# Mutating a minibinder against a glutathione S-transferase family protein

The starting design was a 66-residue, four-helix minibinder set against a glutathione S-transferase family protein from Alphaproteobacteria.

Target: MLTVHHLGVSQSERIVWLCEELGIDYVLKHYDRVPPGRGPAPPEYKALHPLGTAPIITDGDVVLPESGAIMEYIIGRYGAGRLAVAPDAPNFADYLFWFHFANASMLPSQTGAPRDGGEESPRAQFMRARSERAWTLVEARLGASAYFAGDELTAADIIMVFNLTTMRVFFPRDLSPYPNILSYLKNHRRAAGLSQSDAEGRPADGVPPELIHPAAVEPQA

Starting design: SEEVLEILKKNSDIFYEAMFLVENGGKSERLRKYFKKIFKEKGYSDEEFDEMLDFVSKHFDALFLQ

The predicted pose of the binder on its target:
């Protein structure tokens, strides 16, 4: 039986979304961070695998971490290849690139130290420049393609959307310079979610400023 | 309501899970029912859960796309 071990505010969102998009049967087990919000995974989550990270699935004797590995496992074993791109399809290379880009290139580039008006180390400058190039590349892609792998939603989108949304809880990024990313996220939300106005809103009336930027919510004590 | 706003401001884990649900799982009745149960176990009524989702949905652009 496939169990998805969902840690709140983590990459495991990708796995929950994949399973729901495929419409497959699974057990969802929810874990809170300690302390809630941005804290580490609880001990019982870290004990699931020696790597001690999210996401993790279990399936009989299988215990499998790594977003990409988990998604390929689920697509292959339960999804009948849905949401992947076949090797002979013209967009196969695009699919592969964006599916792997999320964690192989973009996520690691976010590890530079925050600046508080001071000088960055040469390593931090290098990582910030890589981060800027990654966001620029994503913006350009979404100006040329409706989805990361072409005209349809694939696992490349499911793995990438976390980087454009929840990752910003941990690594803040102003999206105002990125109209194509903004448009993509608005279109995705309309397809997946509850109704919302199509109007391009300013930060809304009645929304406290501390909620407008997810990373601007009071940091952990 | 002002009560929902205070809950979200003080409980970032609840806020971010509501954002996830609206963004990626909002049409799944199975997933909504599951998260409503989780919120209830944390002390939030079904009405508070529904209000939180409604607030996040109506203000998604302001909350998420800044």
């Amino acid at each position: 039986m496939l169990t998805v071990h969902h840690l709140g505010v983590s990459q495991s969102e990708r796995i929950v979304w994949l399973c729901e998009e495929l419409g497959i049967d699974y057990v969802l087990k929810h874990y809170d961070r300690v302390p809630p919000g941005r804290g580490p995974a609880p001990p019982e989550y870290k004990a699931l695998h020696p790597l001690g990270t999210a996401p993790i699935i279990t399936d009989g004797d299988v215990v499998l971490p790594e977003s990409g590995a988990i998604m390929e496992y689920i697509i292959g074993r339960y999804g009948a290849g849905r949401l992947a791109v076949a090797p002979d399809a013209p967009n196969f290379a695009d699919y592969l690139f964006w599916f792997h880009f999320a964690n192989a290139s973009m996520l690691p580039s976010q590890t530079g130290a925050p600046r508080d008006g001071g000088e960055e180390s040469p390593r931090a400058q290098f990582m910030r420049a890589r981060s800027e190039r990654a966001w620029t590349l994503v913006e350009a892609r979404l100006g040329a393609s409706a989805y990361f792998a072409g005209d349809e939603l694939t696992a490349a989108d499911i793995i990438m959307v976390f980087n454009l949304t929840t990752m910003r809880v941990f690594f803040p990024r102003d999206l105002s310079p990125y109209p194509n990313i903004l448009s993509y996220l608005k279109n995705h939300r309309r397809a997946a979610g509850l109704s919302q106005s199509d109007a391009e809103g300013r930060p809304a009336d009645g929304v406290p400023p501390e909620l407008i930027h997810p990373a601007a919510v009071e940091p952990q004590a | 309501s002002e009560e929902v706003l205070e809950i979200l401001k003080k409980n970032s884990d609840i806020f971010y899970e509501a954002m996830f649900l609206v963004e990626n799982g909002g049409k799944s009745e199975r997933l909504r029912k599951y998260f409503k149960k989780i919120f209830k176990e944390k002390g939030y009524s079904d009405e508070e859960f529904d209000e939180m989702l409604d607030f996040v949905s109506k203000h998604f652009d302001a909350l998420f796309l800044q």

Helix 2 lay centrally, with its Glu17 hydrogen-bonded to target His6 and His30 and its Phe20 against target Glu13 and Val16. Helix 3 formed salt bridges to target Glu20 and Asp32, while helices 1 and 4 met the target's C-terminal region. All structures and binding effects described here, however plausible, were computed rather than measured.

## E17F/R30P/L63K

The first mutant replaced binder Glu17, the partner of the two target histidines; Arg30, salt-bridged to target Glu20; and Leu63, which touched target Leu211. The predicted effect was strongly negative. The binder could no longer be placed reliably. Lost polar bonds and a proline in helix 3 were both plausible causes.

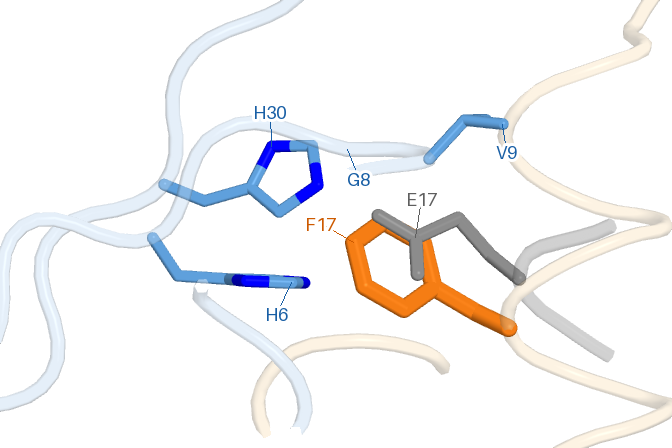
E17F laid onto the earlier pose near target His6 and His30, with the old side chain gray, the new one orange and target residues blue. In every panel, a dashed line is a polar contact in that particular model; the description keeps to bonds found in a majority of the models.

## R30L/F60V/Q66N

Binder Arg30 was mutated again, along with Phe60, which rested on target Arg189, and Gln66, which grazed target Arg168. This mutant was far inferior to the starting design by the score. No dependable binding mode emerged, perhaps because the salt bridge and an aromatic contact were removed together.

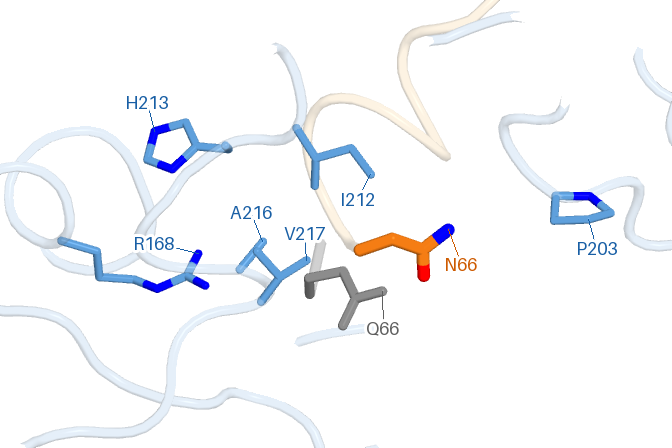
Q66N near target Arg168, Ile212 and His213.

## N24V

Binder Asn24 lay against target Trp17 and hydrogen-bonded to target His188. Its replacement by valine was predicted to be helpful, and the mutant became the current lead. Val24 kept the tryptophan contact, although the bond to His188 and two neighbouring backbone bonds disappeared. A small nonpolar side chain probably suited the indole ring better than an amide, which is costly to strip of water.

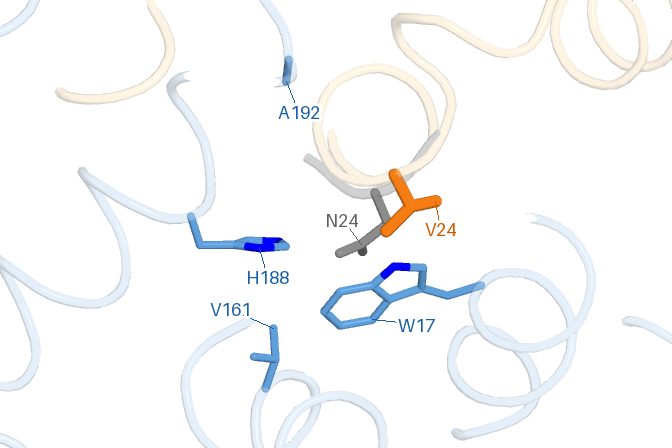
N24V near target Trp17, Val161 and His188.

## L8F/F55Y

Binder Leu8 contacted target Leu211, and Phe55 only brushed target Val207 and Leu211. Enlarging both had a positive predicted effect, and both mutations joined N24V in the current lead. Phe8 retained the Leu211 contact, while Tyr55 lay loosely along target Gly206 to Pro208. The larger side chains may have covered this nonpolar stretch better, though neither was tested alone.

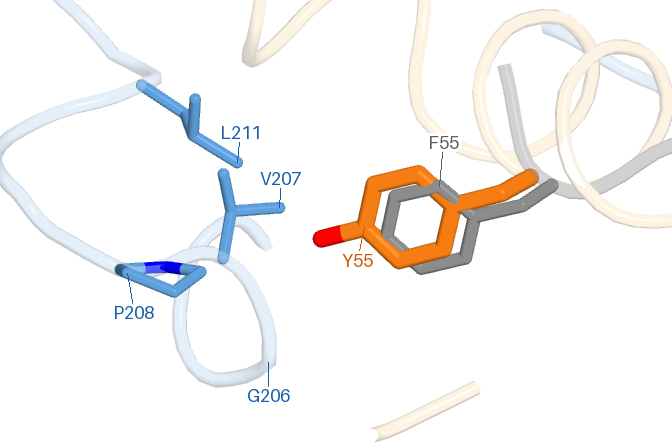
F55Y beside target Gly206, Val207, Pro208 and Leu211.

## E17D/V22A/F35L

Three binder side chains were made smaller: Glu17 and Phe35, both touching target His6 and His30, and Val22, touching target Leu194. The combination was predicted to be very harmful. Asp17 kept both histidine bonds, but Ala22 scarcely reached the target and Leu35 made no lasting contact. Preserved hydrogen bonds apparently could not offset the lost packing.

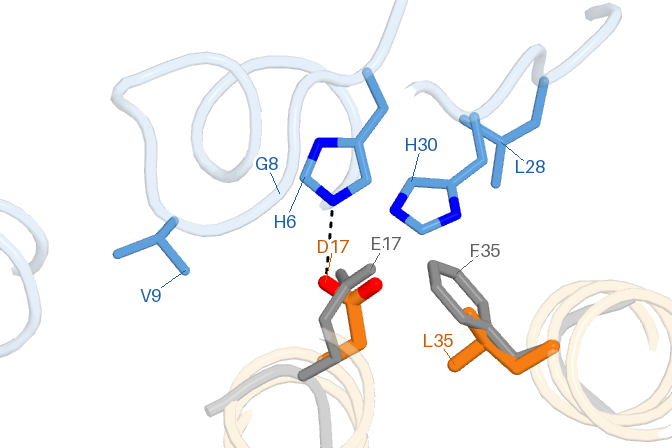
E17D and F35L near target His6, Leu28 and His30.

## L5I

Binder Leu5, which sat against target Pro208, became isoleucine. The mutation was predicted to be harmless but brought no gain and was not kept. Ile5 touched the same proline, suggesting that either isomer could supply this nonpolar contact.

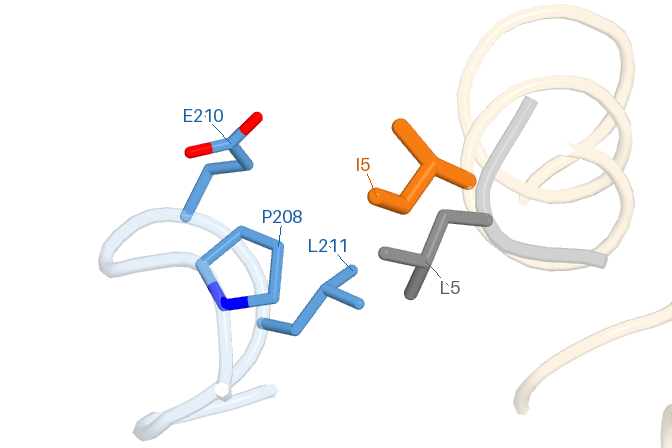
L5I near target Pro208, Glu210 and Leu211.

## K9E/V24H/D61E

In the current lead, binder Lys9 and Asp61 formed salt bridges with target Glu210 and Arg189, respectively, and Val24 met target Trp17. Mutating all three gave a much inferior design by the score. Glu9 now faced a like charge, Glu61 touched target Lys186 without the former bridge, and His24 put a polar ring against the tryptophan. Poorer electrostatics probably contributed.

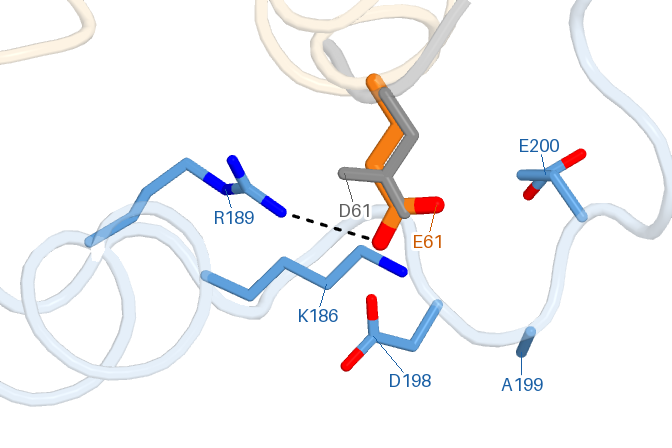
D61E near target Lys186, Arg189 and Asp198.

## M19K/E23Y/Q66N

Binder Met19 had no stable partner, Glu23 touched target Thr165, and Gln66 made only glancing contacts. The triple mutant was superior by the score and became the current lead.

Lys19 hydrogen-bonded to target Thr166. Tyr23 settled against target Val161, Leu185 and Arg189 and bonded to the backbone of target Leu185 and Arg190. Asn66 made backbone-mediated hydrogen bonds with target Arg168 and Leu175. Tyrosine plausibly suited a site offering both nonpolar surface and backbone partners, but the gain could not be assigned to one mutation.

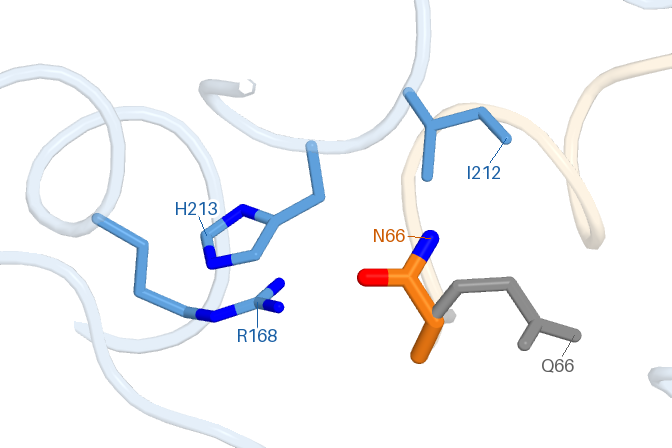
Q66N beside target Arg168, Ile212 and His213.

## L5I/E17Y

Binder Leu5 now touched target Pro208, Glu210 and Leu211, while Glu17 still bridged the target histidines. The predicted effect of replacing both was neutral, and the current lead stood. Ile5 retained only the proline contact. Tyr17 kept the bond to target His30, exchanged His6 for Asp32 and reached Val9, so gains and losses may have balanced.

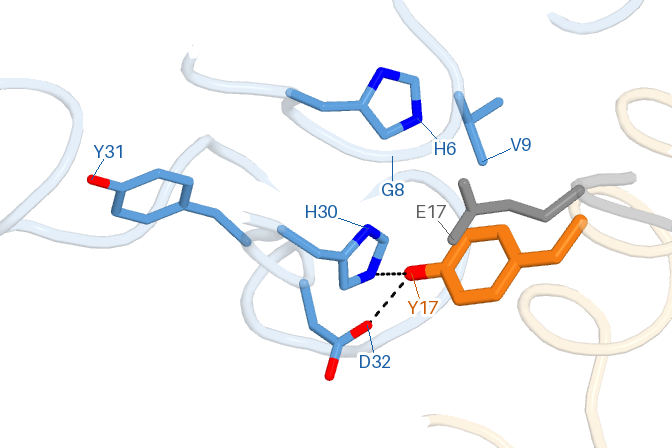
E17Y near target His6, His30 and Asp32.

## V22L

Binder Val22 shared a main-chain hydrogen bond with target Ala191. Leucine here was predicted to be harmful. Leu22 reached target Leu194, but the main-chain bond was lost, as was the bond from binder Lys19 to target Thr166. The longer side chain may have nudged helix 2 out of place.

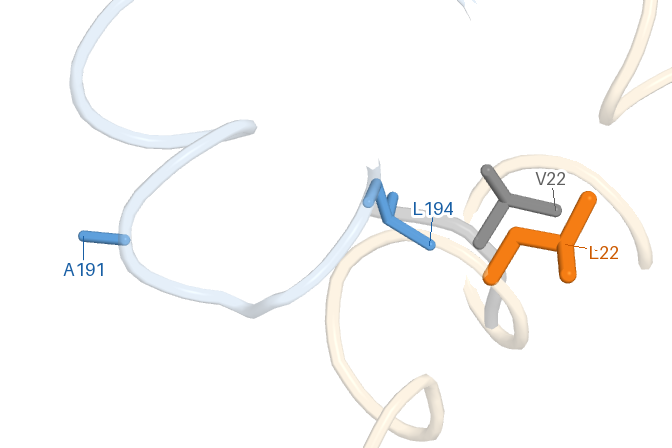
V22L near target Ala191 and Leu194.

## R30K/K42R

Binder Arg30 engaged target Glu20, Tyr26 and the backbone of Ile24, and binder Lys42 paired with target Asp32. Swapping the two basic residues had a strongly negative predicted effect. Arg42 kept its salt bridge, whereas Lys30 held only Tyr26, and the binder shifted. Lysine probably could not reproduce the reach and multiple hydrogen bonds of the guanidinium group at position 30.

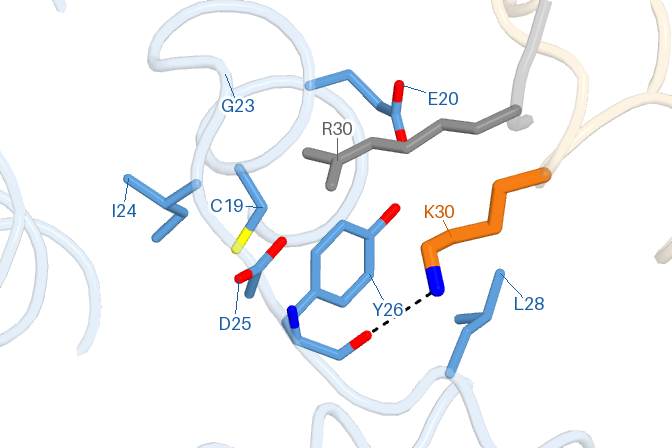
R30K near target Glu20, Ile24 and Tyr26.

## E41K

Binder Glu41, on helix 3, had no persistent contact with the target. Reversing its charge was predicted to be harmless, and the current lead was retained. Lys41 also found no partner, which likely explained the indifference.

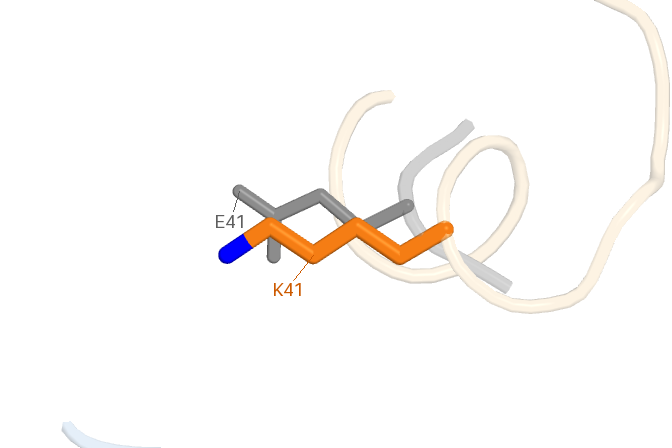
E41K, with no target residue close enough to be drawn.

## Y34T/K42R

This mutant altered binder Tyr34, which leaned on target Leu28, and Lys42, the partner of target Asp32. It was level with the current lead by the score and was not adopted. Thr34 lost contact, while Arg42 kept the bridge and added a hydrogen bond to target His30, possibly in compensation.

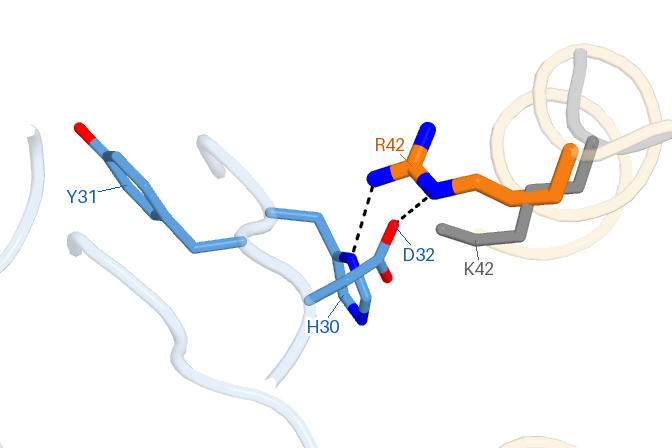
K42R near target His30, Tyr31 and Asp32.

## S28N

Ser28, in a binder loop, hydrogen-bonded to target Glu20. The predicted effect of asparagine was negligible, so serine stayed. Asn28 made the same bond, suggesting that either small donor would serve.

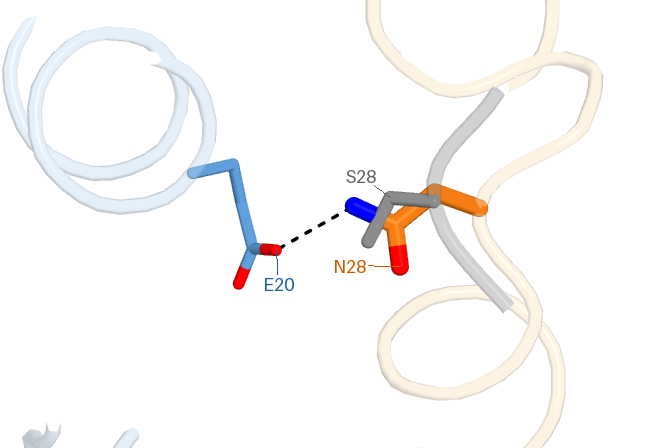
S28N beside target Glu20.

## E17Y/K42R

Binder Glu17, bonded to target His6 and His30, was mutated together with Lys42, paired with target Asp32. The result was inferior by the score. Tyr17 bonded to His30 and Asp32, and Arg42 also engaged Asp32. Each mutation had been tolerated in another combination, so the two may have competed for that carboxylate, although the contacts did not establish this.

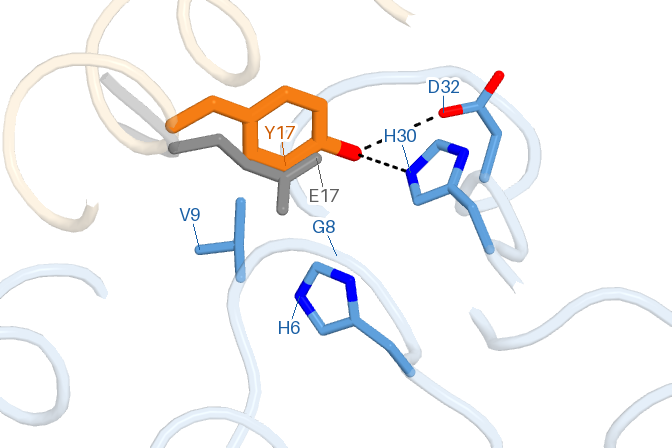
E17Y among target His6, Val9, His30 and Asp32.

## E17Y/S57K

The histidine-binding Glu17 was next replaced alongside binder Ser57, which only skimmed target Ala192 to Leu194. This pair was predicted to be harmless, without displacing the current lead. Tyr17 again bonded to target His30 and Asp32, and Lys57 lay against target Leu194, a contact that seemingly added little.

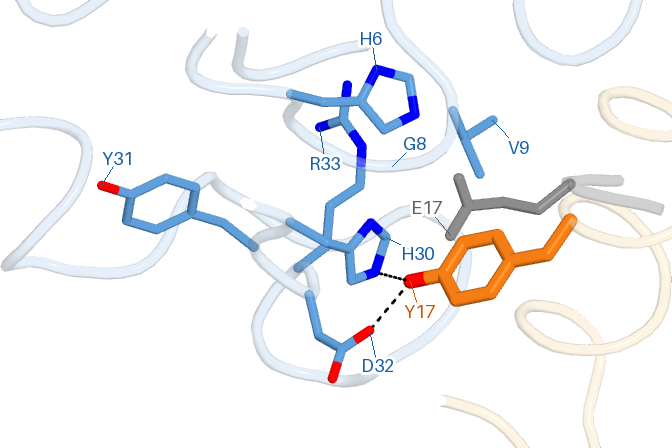
E17Y near target His6, His30, Asp32 and Arg33.

## H59N

Binder His59 rested against target Ala204 and Val207. Asparagine left the design essentially unchanged by the score and was not carried forward. Asn59 touched only Val207, so the alanine contact was probably dispensable or offset by new contacts elsewhere.

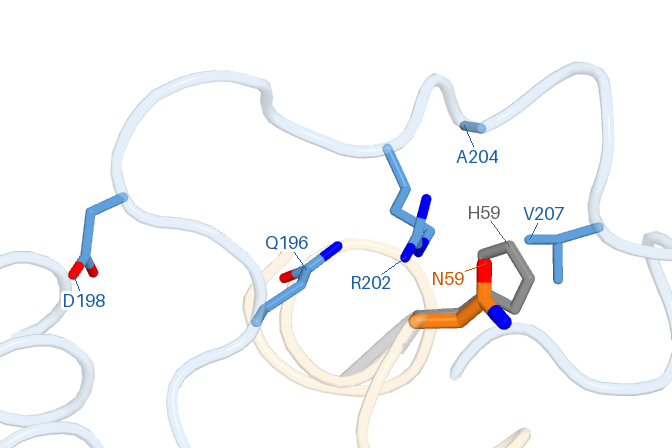
H59N near target Asp198, Ala204 and Val207.

## The final design and what the target favored

The best design carried L8F/M19K/E23Y/N24V/F55Y/Q66N. It was far superior to the starting design by the score, and its interface was predicted with confidence.

Final design: SEEVLEIFKKNSDIFYEAKFLVYVGGKSERLRKYFKKIFKEKGYSDEEFDEMLDYVSKHFDALFLN

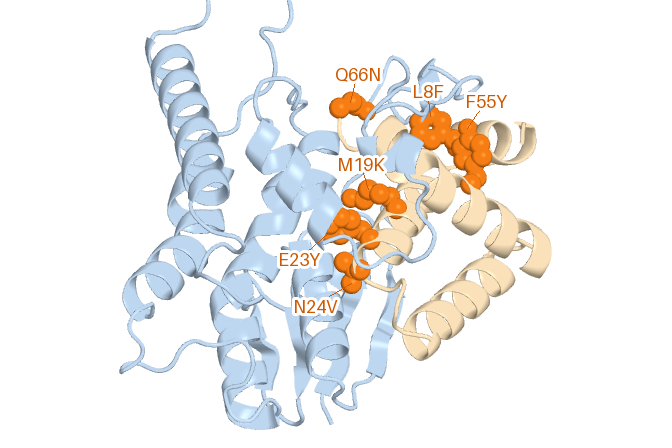
The final complex, with the target pale blue, the binder pale orange and side chains that differ from the start as orange spheres.

The predictions favored a binder centred on helix 2, with a small nonpolar residue at position 24 against target Trp17, the only gain traced to a single mutation. Valine was preferred to leucine at position 22. Glutamate at 17 suited the target histidines, and tyrosine was tolerated there in some combinations. Binder Lys19, Tyr23 and Asn66 were favored as a group, adding hydrogen bonds and aromatic packing, as were Phe8 and Tyr55 near target Leu211.

Around this core, the predictions favored complementary charges: binder Arg30 opposite target Glu20, a basic residue at 42 opposite target Asp32, and binder Asp61 opposite target Arg189. Binder positions 5, 28, 41 and 59 accepted the substitutions tried. The changes to avoid, inferred from mutants with several mutations, were replacing binder Arg30 even with lysine, shrinking positions 17, 22 and 35 together, and placing an acid beside target Glu210.